# Mutations in a nanobody designed against thioredoxin

## The starting design

The starting design is a nanobody (VHH) that sits across several loops and a short helix of an animal thioredoxin, a small redox protein.

Target sequence: MVSLTMFEHKDLSVKIQEAGNKLVVIDFYAVWCGPCKQIAPKIEELELQYTNVVFLKVDIDENEEIAADYDISAMPTFVFIKNGNKLDSFTGANITKLQSTVDKYL

Starting nanobody sequence: QLQLVESGGGLVQAGGSLRLSCTASGRTRSMGWFRQGPGKEREFVALIFVSRGNTYYADSVKGRFTISRDNAKNTLYLQMNSLKSEDTAVYYCAALDASLPPSNKEFYWGKGTRVTVSS

Structure prediction before any mutation:
């Protein structure tokens, strides 16, 4: 994934639109979140494996409004989007669940 | 320089409750609680953003702890219910300064307040 550490609302919308028909996975995180730090290297490995999936990162400290609009209340939270529509979300640093959910919505 | 003063720590029996308070000297973007148990690294507990009031909780405390803020008193609270021995720690108030940009993620810290949960 190209790591983006700060978005404005329009920047996230543009990235989702640019993904076209590809699955978009958004990782909502914070630098002070222990589980977020633990799973980050595994997400990077997963991104290399799934070149047809767009992985985005959203730092909740830098993107309070985006995190609020997505109703984020725990971290990490993963949101799955395709063709501009939210398909699913879940919370927790579970790489196995992340991979199986990606496979489900390809 | 943002100053944070905690209070409300003490000794409590397992299953009991405590309420922690933290008063900030200036405007904050977010305020939260971290804790450090014996022999452990400091860990996140709960945080609230001032603007929208969004709250975040660590899995270990969700459903038992409630973070809240009194805007008029510039005071952060942590209501801790159903306390367990695992909750024994020094609890630190943390805050991000609202006068700094969101890219500045340097927390200001209080001196901490001790919570001891006895069996």
């Amino acid at each position: 994934m190209v790591s983006l550490t700060m978005f404005e609302h329009k920047d996230l919308s543009v990235k989702i639109q640019e993904a076209g028909n590809k699955l978009v996975v958004i990782d909502f995180y914070a630098v002070w979140c222990g589980p977020c730090k633990q799973i980050a290297p595994k997400i990077e490995e997963l991104e290399l494996q799934y070149t047809n999936v767009v992985f985005l990162k959203v730092d909740i400290d830098e993107n309070e409004e985006i995190a609020a609009d997505y109703d984020i209340s725990a971290m990490p939270t993963f949101v799955f989007i395709k063709n501009g529509n939210k398909l699913d979300s879940f919370t927790g640093a579970n790489i196995t669940k992340l991979q199986s959910t990606v496979d489900k919505y390809l | 320089q943002l100053q944070l003063v905690e209070s409300g720590g003490g000794l409590v029996q397992a299953g009991g409750s405590l309420r922690l308070s933290c008063t900030a000297s200036g405007r904050t973007r977010s305020m939260g609680w971290f804790r450090q148990g014996p022999g452990k690294e400091r860990e996140f507990v709960a945080l609230i953003f001032v603007s929208r009031g969004n709250t975040y909780y660590a899995d270990s405390v969700k459903g038992r702890f409630t973070i809240s803020r009194d805007n008029a008193k510039n005071t952060l609270y942590l209501q801790m219910n159903s306390l367990k021995s695992e909750d024994t720690a020094v609890y630190y108030c943390a805050a991000l300064d609202a006068s700094l940009p969101p890219s500045n993620k340097e927390f200001y810290w209080g001196k901490g307040t001790r919570v001891t949960v006895s069996s």

All structures and binding outcomes described here come from computation, and none is measured. Numbering is sequential along each chain and follows no antibody scheme.

The site has three parts. The target's W32 is surrounded by the nanobody's F34, F44, L47 and F107. A largely nonpolar patch of target I60, I72, S73 and M75 receives nanobody Y56. An acidic stretch, from target D59 to D69, meets nanobody R29, F49, R52, N54 and K105.

Each mutant is made from, and compared with, the best design so far, called the reference.

## Y56H

Y56H gives a large predicted loss and is not kept. Histidine at this position, just past CDR2, touches the same target residues as tyrosine: I60, I72, S73 and M75. The contacts alone therefore do not explain the loss, but a smaller, more polar ring probably covers this patch less well.

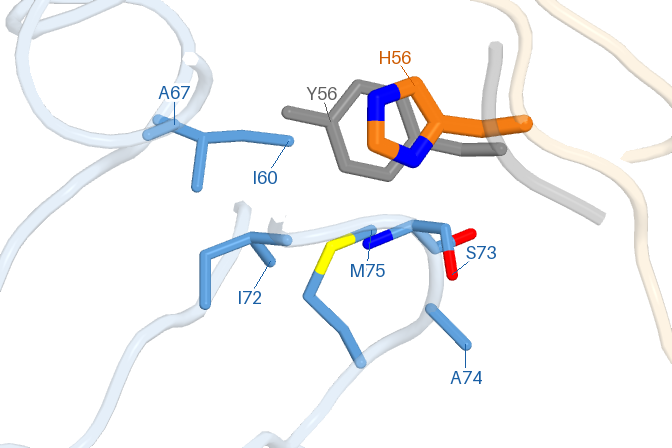
Y56H beside target I60, I72, S73 and M75, with the old side chain in gray, the new one in orange and target residues in blue. The close-ups each come from a single predicted structure, whose polar contacts are dashed; some don't hold up in repeat predictions, and the text doesn't count them.

## N54S

N54S, in CDR2, scores about level with the reference, which stays in place. Serine gives up the asparagine's contact with target A68. Elsewhere, nanobody R52, A94 and F107 gain contacts with target E64, W32 and V31, respectively, which may offset that loss.

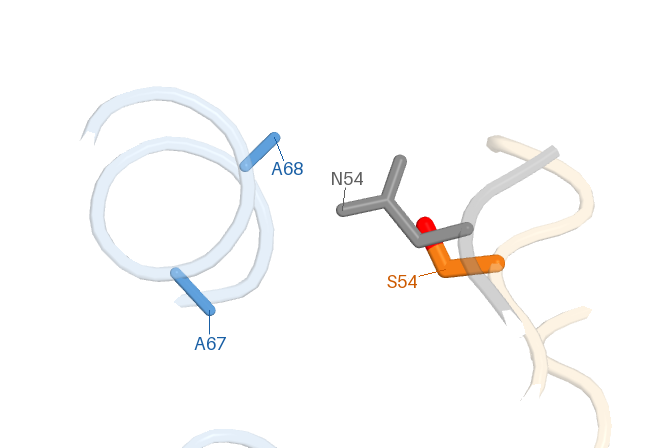
N54S with target A67 and A68.

## S103K

S103K is predicted to improve binding and becomes the reference. Both side chains at this CDR3 position only graze target E62, although nearby nanobody K105 gains a contact with target D61. The lysine forms no salt bridge, so the benefit may come from longer-range attraction to the acidic stretch or a small adjustment of the loop.

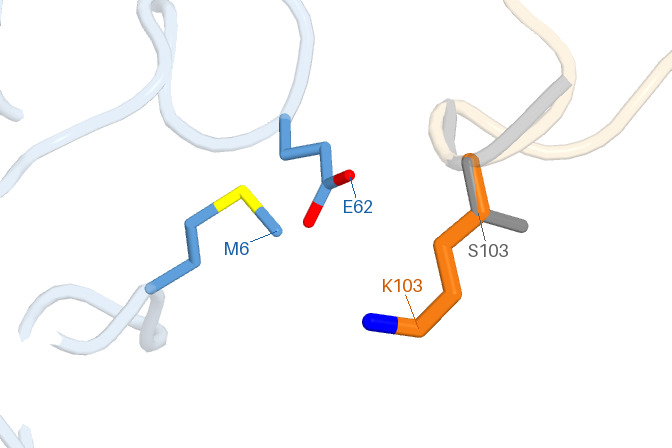
S103K with target M6 and E62.

## R52L

R52L is computed to be unfavorable and is set aside. In the reference, this CDR2 arginine lies against target E65 and A68 and forms salt bridges with E65 and D69. Leucine rests against target E64 and E65 but cannot pair with their charges. Losing the salt bridges is the likely cost in this background.

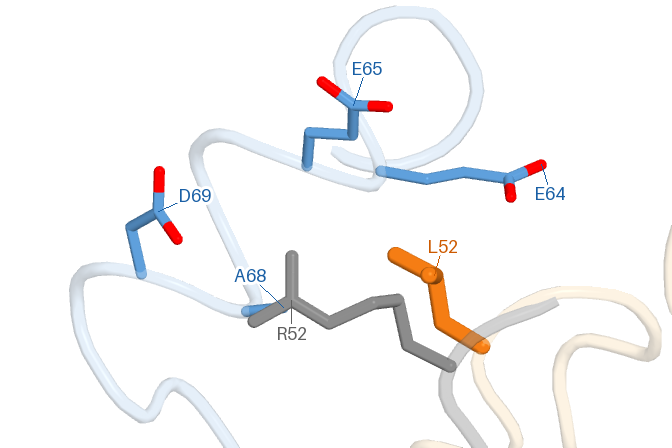
R52L beside target E64, E65, A68 and D69.

## F49H/S51K/K103S

The mutant F49H/S51K/K103S scores below the reference and is dropped. In CDR2, H49 keeps the phenylalanine's contacts with target I60 and E64 and forms a hydrogen bond to D61. Nanobody K51 and S103 hardly reach the target.

Elsewhere, nanobody N54 gains a hydrogen bond to the target's E64 backbone, while R52 loses its salt bridge with target D69 and K105 its contact with target D61. Undoing S103K may contribute to the result, but the mutations cannot be judged separately here.

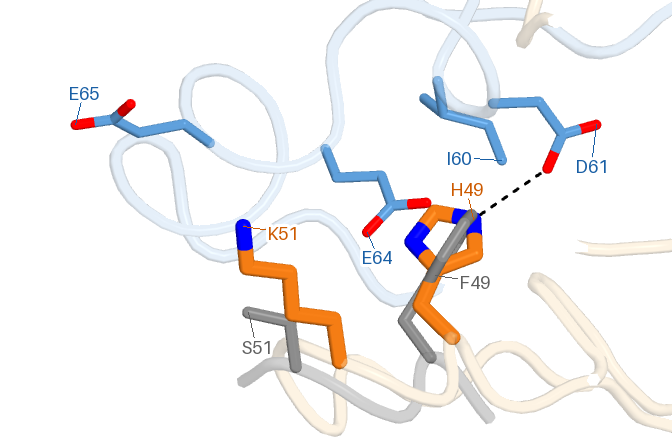
F49H and S51K with target I60, D61, E64 and E65.

## K105N

K105N is expected to hurt binding, so lysine stays. From CDR3, K105 lies along target V31, D61 and E62 and forms salt bridges with D59 and E62. The shorter, neutral asparagine makes no lasting contact, which suggests that this position needs enough reach to engage the acidic loop.

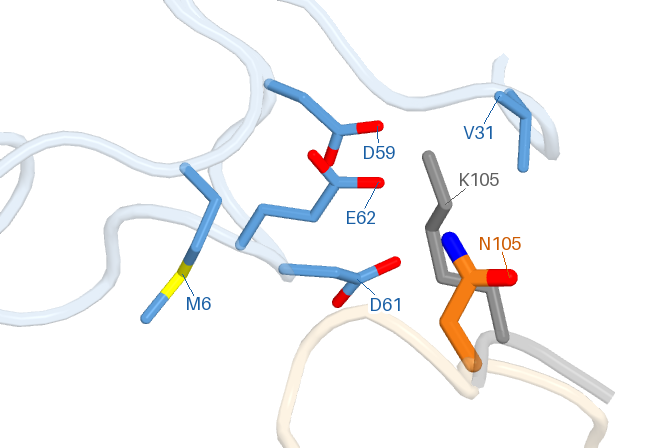
K105N with target V31, D59, D61 and E62.

## L96Q

L96Q brings a predicted gain and is carried forward. Leucine, near the start of CDR3, only brushes target D61, whereas glutamine forms a hydrogen bond with it. An amide plausibly makes a better neighbor for this carboxylate than a hydrocarbon does.

CDR2 also adjusts. Nanobody N54 bonds to the backbone of target E64, and R52 gains contact with that glutamate while losing its salt bridge with target D69.

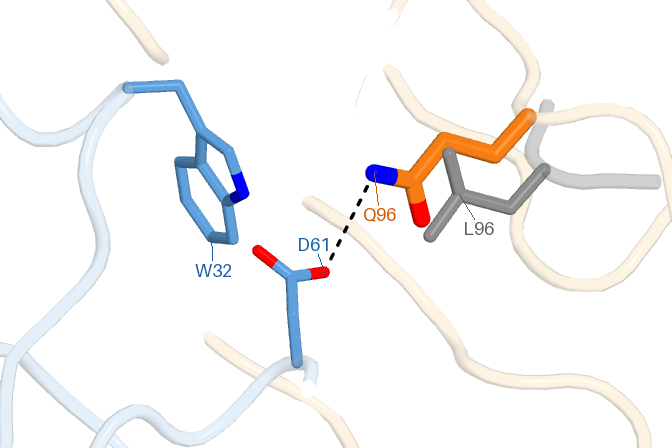
L96Q with target W32 and D61.

## S51K/R52L/P102S

S51K/R52L/P102S leaves predicted binding about the same and is not adopted. Nanobody L52 retains contact with target E64 and E65 without the salt bridge to E65, while K51 and S102 stay at the fringe of the interface.

R52L may cost less than before because the salt bridge to target D69 is already absent from the reference. Alternatively, the accompanying mutations may compensate, with K51 replacing the lost positive charge.

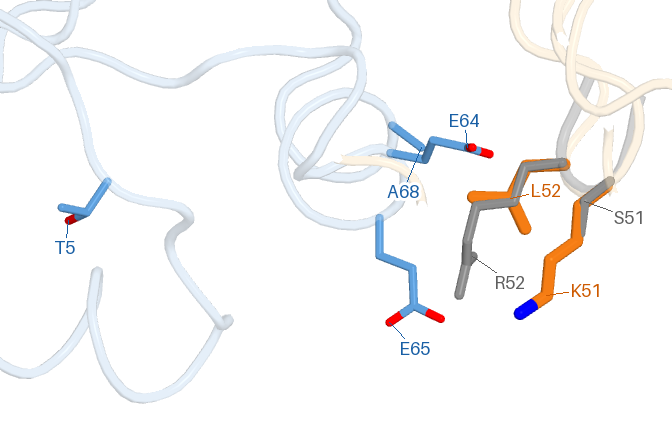
R52L and S51K near target T5, E64, E65 and A68.

## Y56F

Y56F is computed to be neutral, and the reference keeps tyrosine. Phenylalanine covers the same target residues, I60, I72, S73 and M75, although nanobody R52 and N54 lose their interactions with target E64. Set beside Y56H, this result suggests that the six-membered aromatic ring matters and the hydroxyl is dispensable.

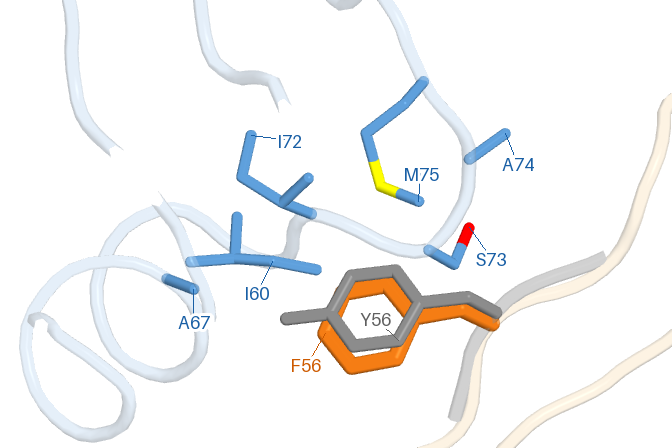
Y56F beside target I60, I72, S73 and M75.

## N54Q

N54Q is predicted to impair binding and is not kept. Asparagine bonds to the target backbone at E64, whereas the longer glutamine bonds to it at I72. The hydrogen bond between nanobody Q96 and target D61 also disappears. The extra methylene appears to redirect the amide and may shift how the nanobody sits.

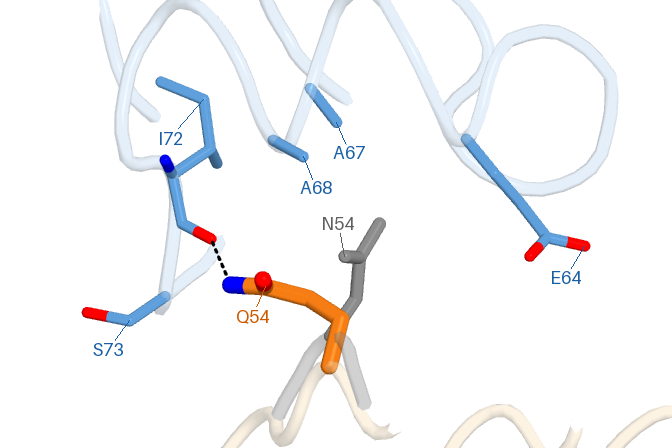
N54Q with target E64, A68, I72 and S73.

## F49H/R52L/T55I

The mutant F49H/R52L/T55I scores above the reference and replaces it. Nanobody H49 stays against target I60 and E64 and forms a hydrogen bond with D61, which phenylalanine merely touches. L52 keeps contact with target E64 and E65 but loses the salt bridge. I55, like the threonine before it, only skims target I72 and S73.

The new hydrogen bond is a plausible contributor, but no mutation is isolated here. F49H also occurs in an earlier mutant with a predicted loss, so it does not guarantee a gain.

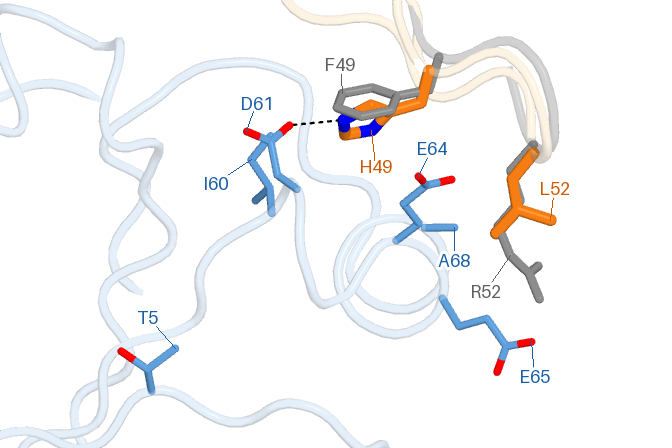
F49H and R52L with target I60, D61, E64 and E65.

## K105H

With K105H, predicted binding is essentially unchanged, and lysine is retained. Histidine still touches target V31 and D61 and forms a hydrogen bond to D59, but the salt bridges with D59 and E62 are gone. Taken with K105N, this suggests that a polar side chain that stays engaged with the loop can suffice without salt bridges.

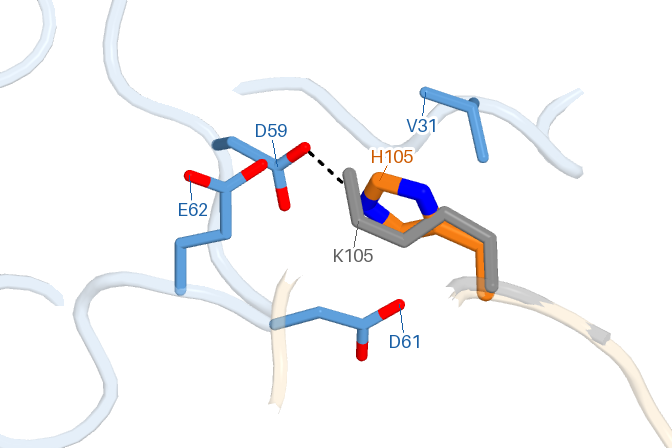
K105H with target V31, D59, D61 and E62.

## H49Y

H49Y produces a predicted loss, so histidine stays. Tyrosine lies against target I60, D61 and E64 and still forms a hydrogen bond to D61. No missing contact accounts for the result, although the larger side chain may fit this space less comfortably.

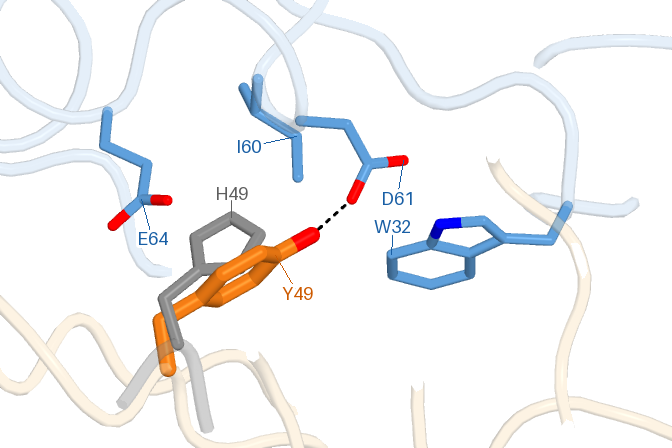
H49Y with target W32, I60, D61 and E64.

## N54S/I55K/S99N

N54S/I55K/S99N scores on a par with the reference and is not carried forward. Serine at nanobody position 54 loses the hydrogen bond to the target's E64 backbone and most of the contact with A68. K55 remains marginal to target I72 and S73, and CDR3 position 99 has no consistent target contact in either form. The mutations may each matter little, or small effects may cancel.

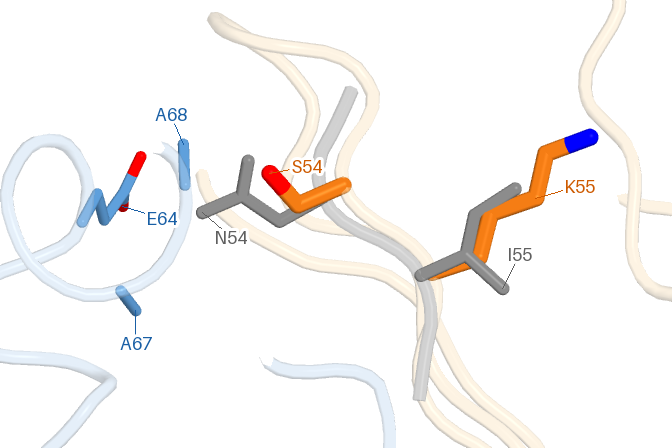
N54S and I55K with target E64, A67 and A68.

## L47K

L47K is computed to be strongly unfavorable and is discarded. Lysine at this framework position still touches target W32 and adds a salt bridge with D61, while nanobody R29 gains one with target E64. However, nanobody H49 leaves target I60 and switches its hydrogen bond from D61 to E64, and nanobody P102 loses contact with target E62.

The lysine probably competes with H49 for target D61 and brings charge into the hydrophobic cluster around W32. New salt bridges need not pay for such disruption, even on an acidic surface.

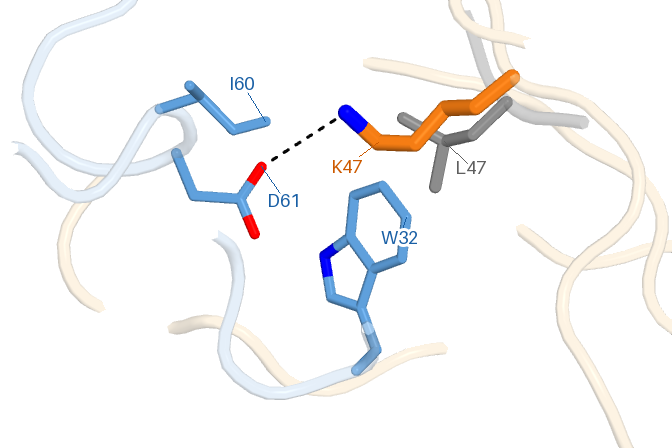
L47K with target W32, I60 and D61.

## H49L

H49L scores far below the reference, which is retained. Leucine touches only target E64, losing both the contact with I60 and the hydrogen bond to D61. Nanobody Y56 gains contact with target W32, but N54 and K105 part from target A68 and E62, respectively. A branched aliphatic side chain seems a poor substitute for a flat, polar ring here.

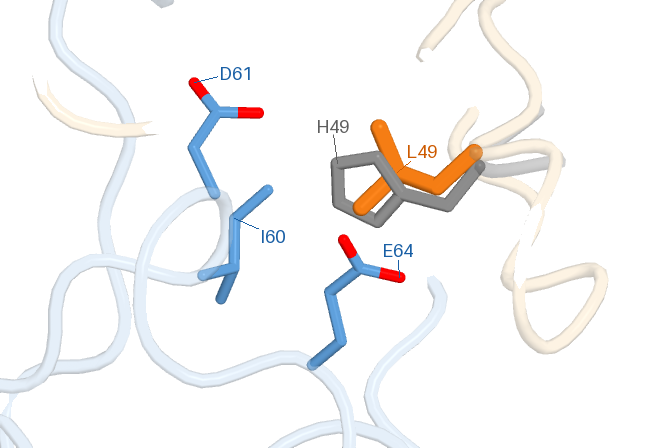
H49L with target I60, D61 and E64.

## H49N

A large predicted loss follows from H49N, and it is not adopted. Asparagine touches and bonds to target E64 but engages neither I60 nor D61. In CDR3, P102 loses contact with target E62, and K105 loses both its contact with target V31 and its salt bridge with D59. Polarity alone appears insufficient: of the side chains tried at position 49, only the rings span target I60, D61 and E64.

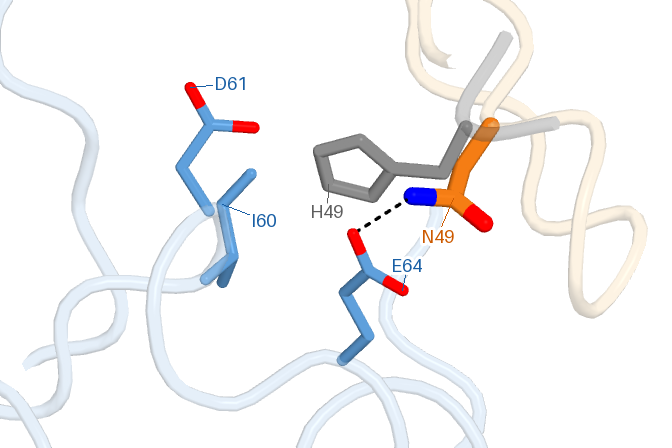
H49N with target I60, D61 and E64.

## I55K

I55K is expected neither to help nor to hurt, and isoleucine stays. Both side chains make only glancing contact with target I72 and S73. Tolerance of such different chemistry suggests that this position lies mostly outside the interface.

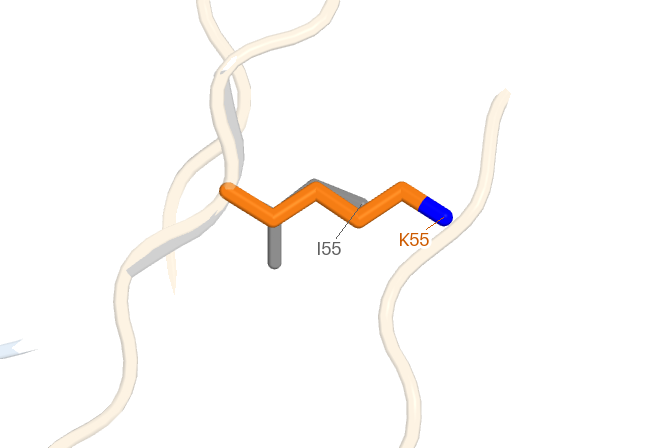
I55K, with no target residue close enough to be drawn.

## Y56L

Y56L is predicted to impair binding severely and is not kept. Tyrosine covers target I60, I72, S73 and M75, whereas the leucine mutant cannot be placed reliably on the target, so its contacts are unknown. Together with Y56H and Y56F, the result suggests that this patch needs a broad aromatic surface as well as hydrophobicity.

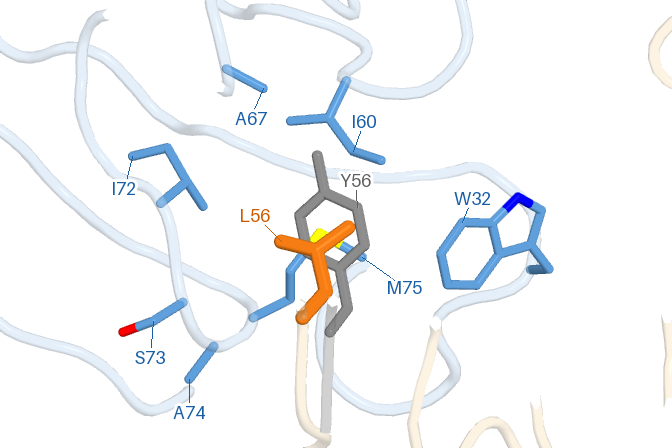
Y56L with target W32, I60, I72, S73 and M75.

## The final design: F49H/R52L/T55I/L96Q/S103K

The best design overall combines S103K, L96Q and F49H/R52L/T55I. It scores far above the starting design, and its interface is predicted with confidence. Alongside the side-chain contacts, the backbone of nanobody Y57 forms a hydrogen bond with that of target S73.

Final nanobody sequence: QLQLVESGGGLVQAGGSLRLSCTASGRTRSMGWFRQGPGKEREFVALIHVSLGNIYYADSVKGRFTISRDNAKNTLYLQMNSLKSEDTAVYYCAAQDASLPPKNKEFYWGKGTRVTVSS

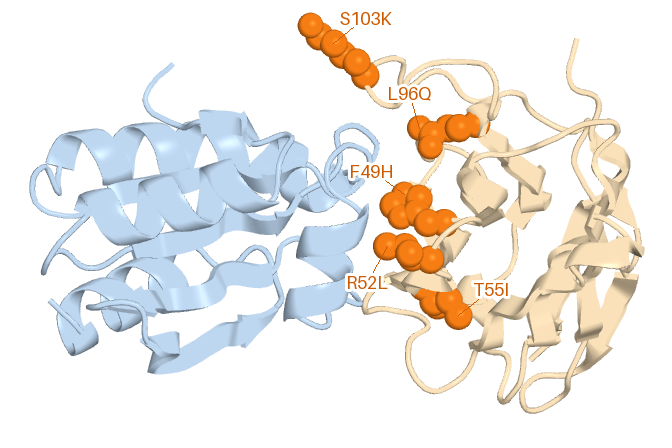
The whole final complex, with the target in pale blue, the nanobody in pale orange and the side chains that differ from the start as orange spheres.

## What this target wants from a binder

The predictions favor hydrophobic cover for the nonpolar parts of the site. Nanobody F34, F44, L47 and F107 surround target W32, although only L47 is tested by mutation. Nanobody position 56 needs tyrosine or phenylalanine against target I60, I72, S73 and M75.

Along the acidic stretch, they favor well-placed polar groups. Glutamine at nanobody position 96 can bond to target D61, although that bond is not a steady feature of the final model. In that model, histidine at position 49 bonds to target D61 while touching I60 and E64, and it scores above tyrosine, leucine and asparagine. Position 105 needs a side chain that reaches target D59, such as lysine or histidine, and position 54 suits the short asparagine or serine.

Positive charge is predicted to help selectively. Lysine is favorable at the peripheral position 103 and neutral at 55. Replacing R52 with leucine is unfavorable alone but acceptable in the later combinations.

The predictions argue most strongly against lysine at position 47, histidine or leucine at 56, and leucine or asparagine at 49. They also disfavor tyrosine at 49, glutamine at 54 and asparagine at 105.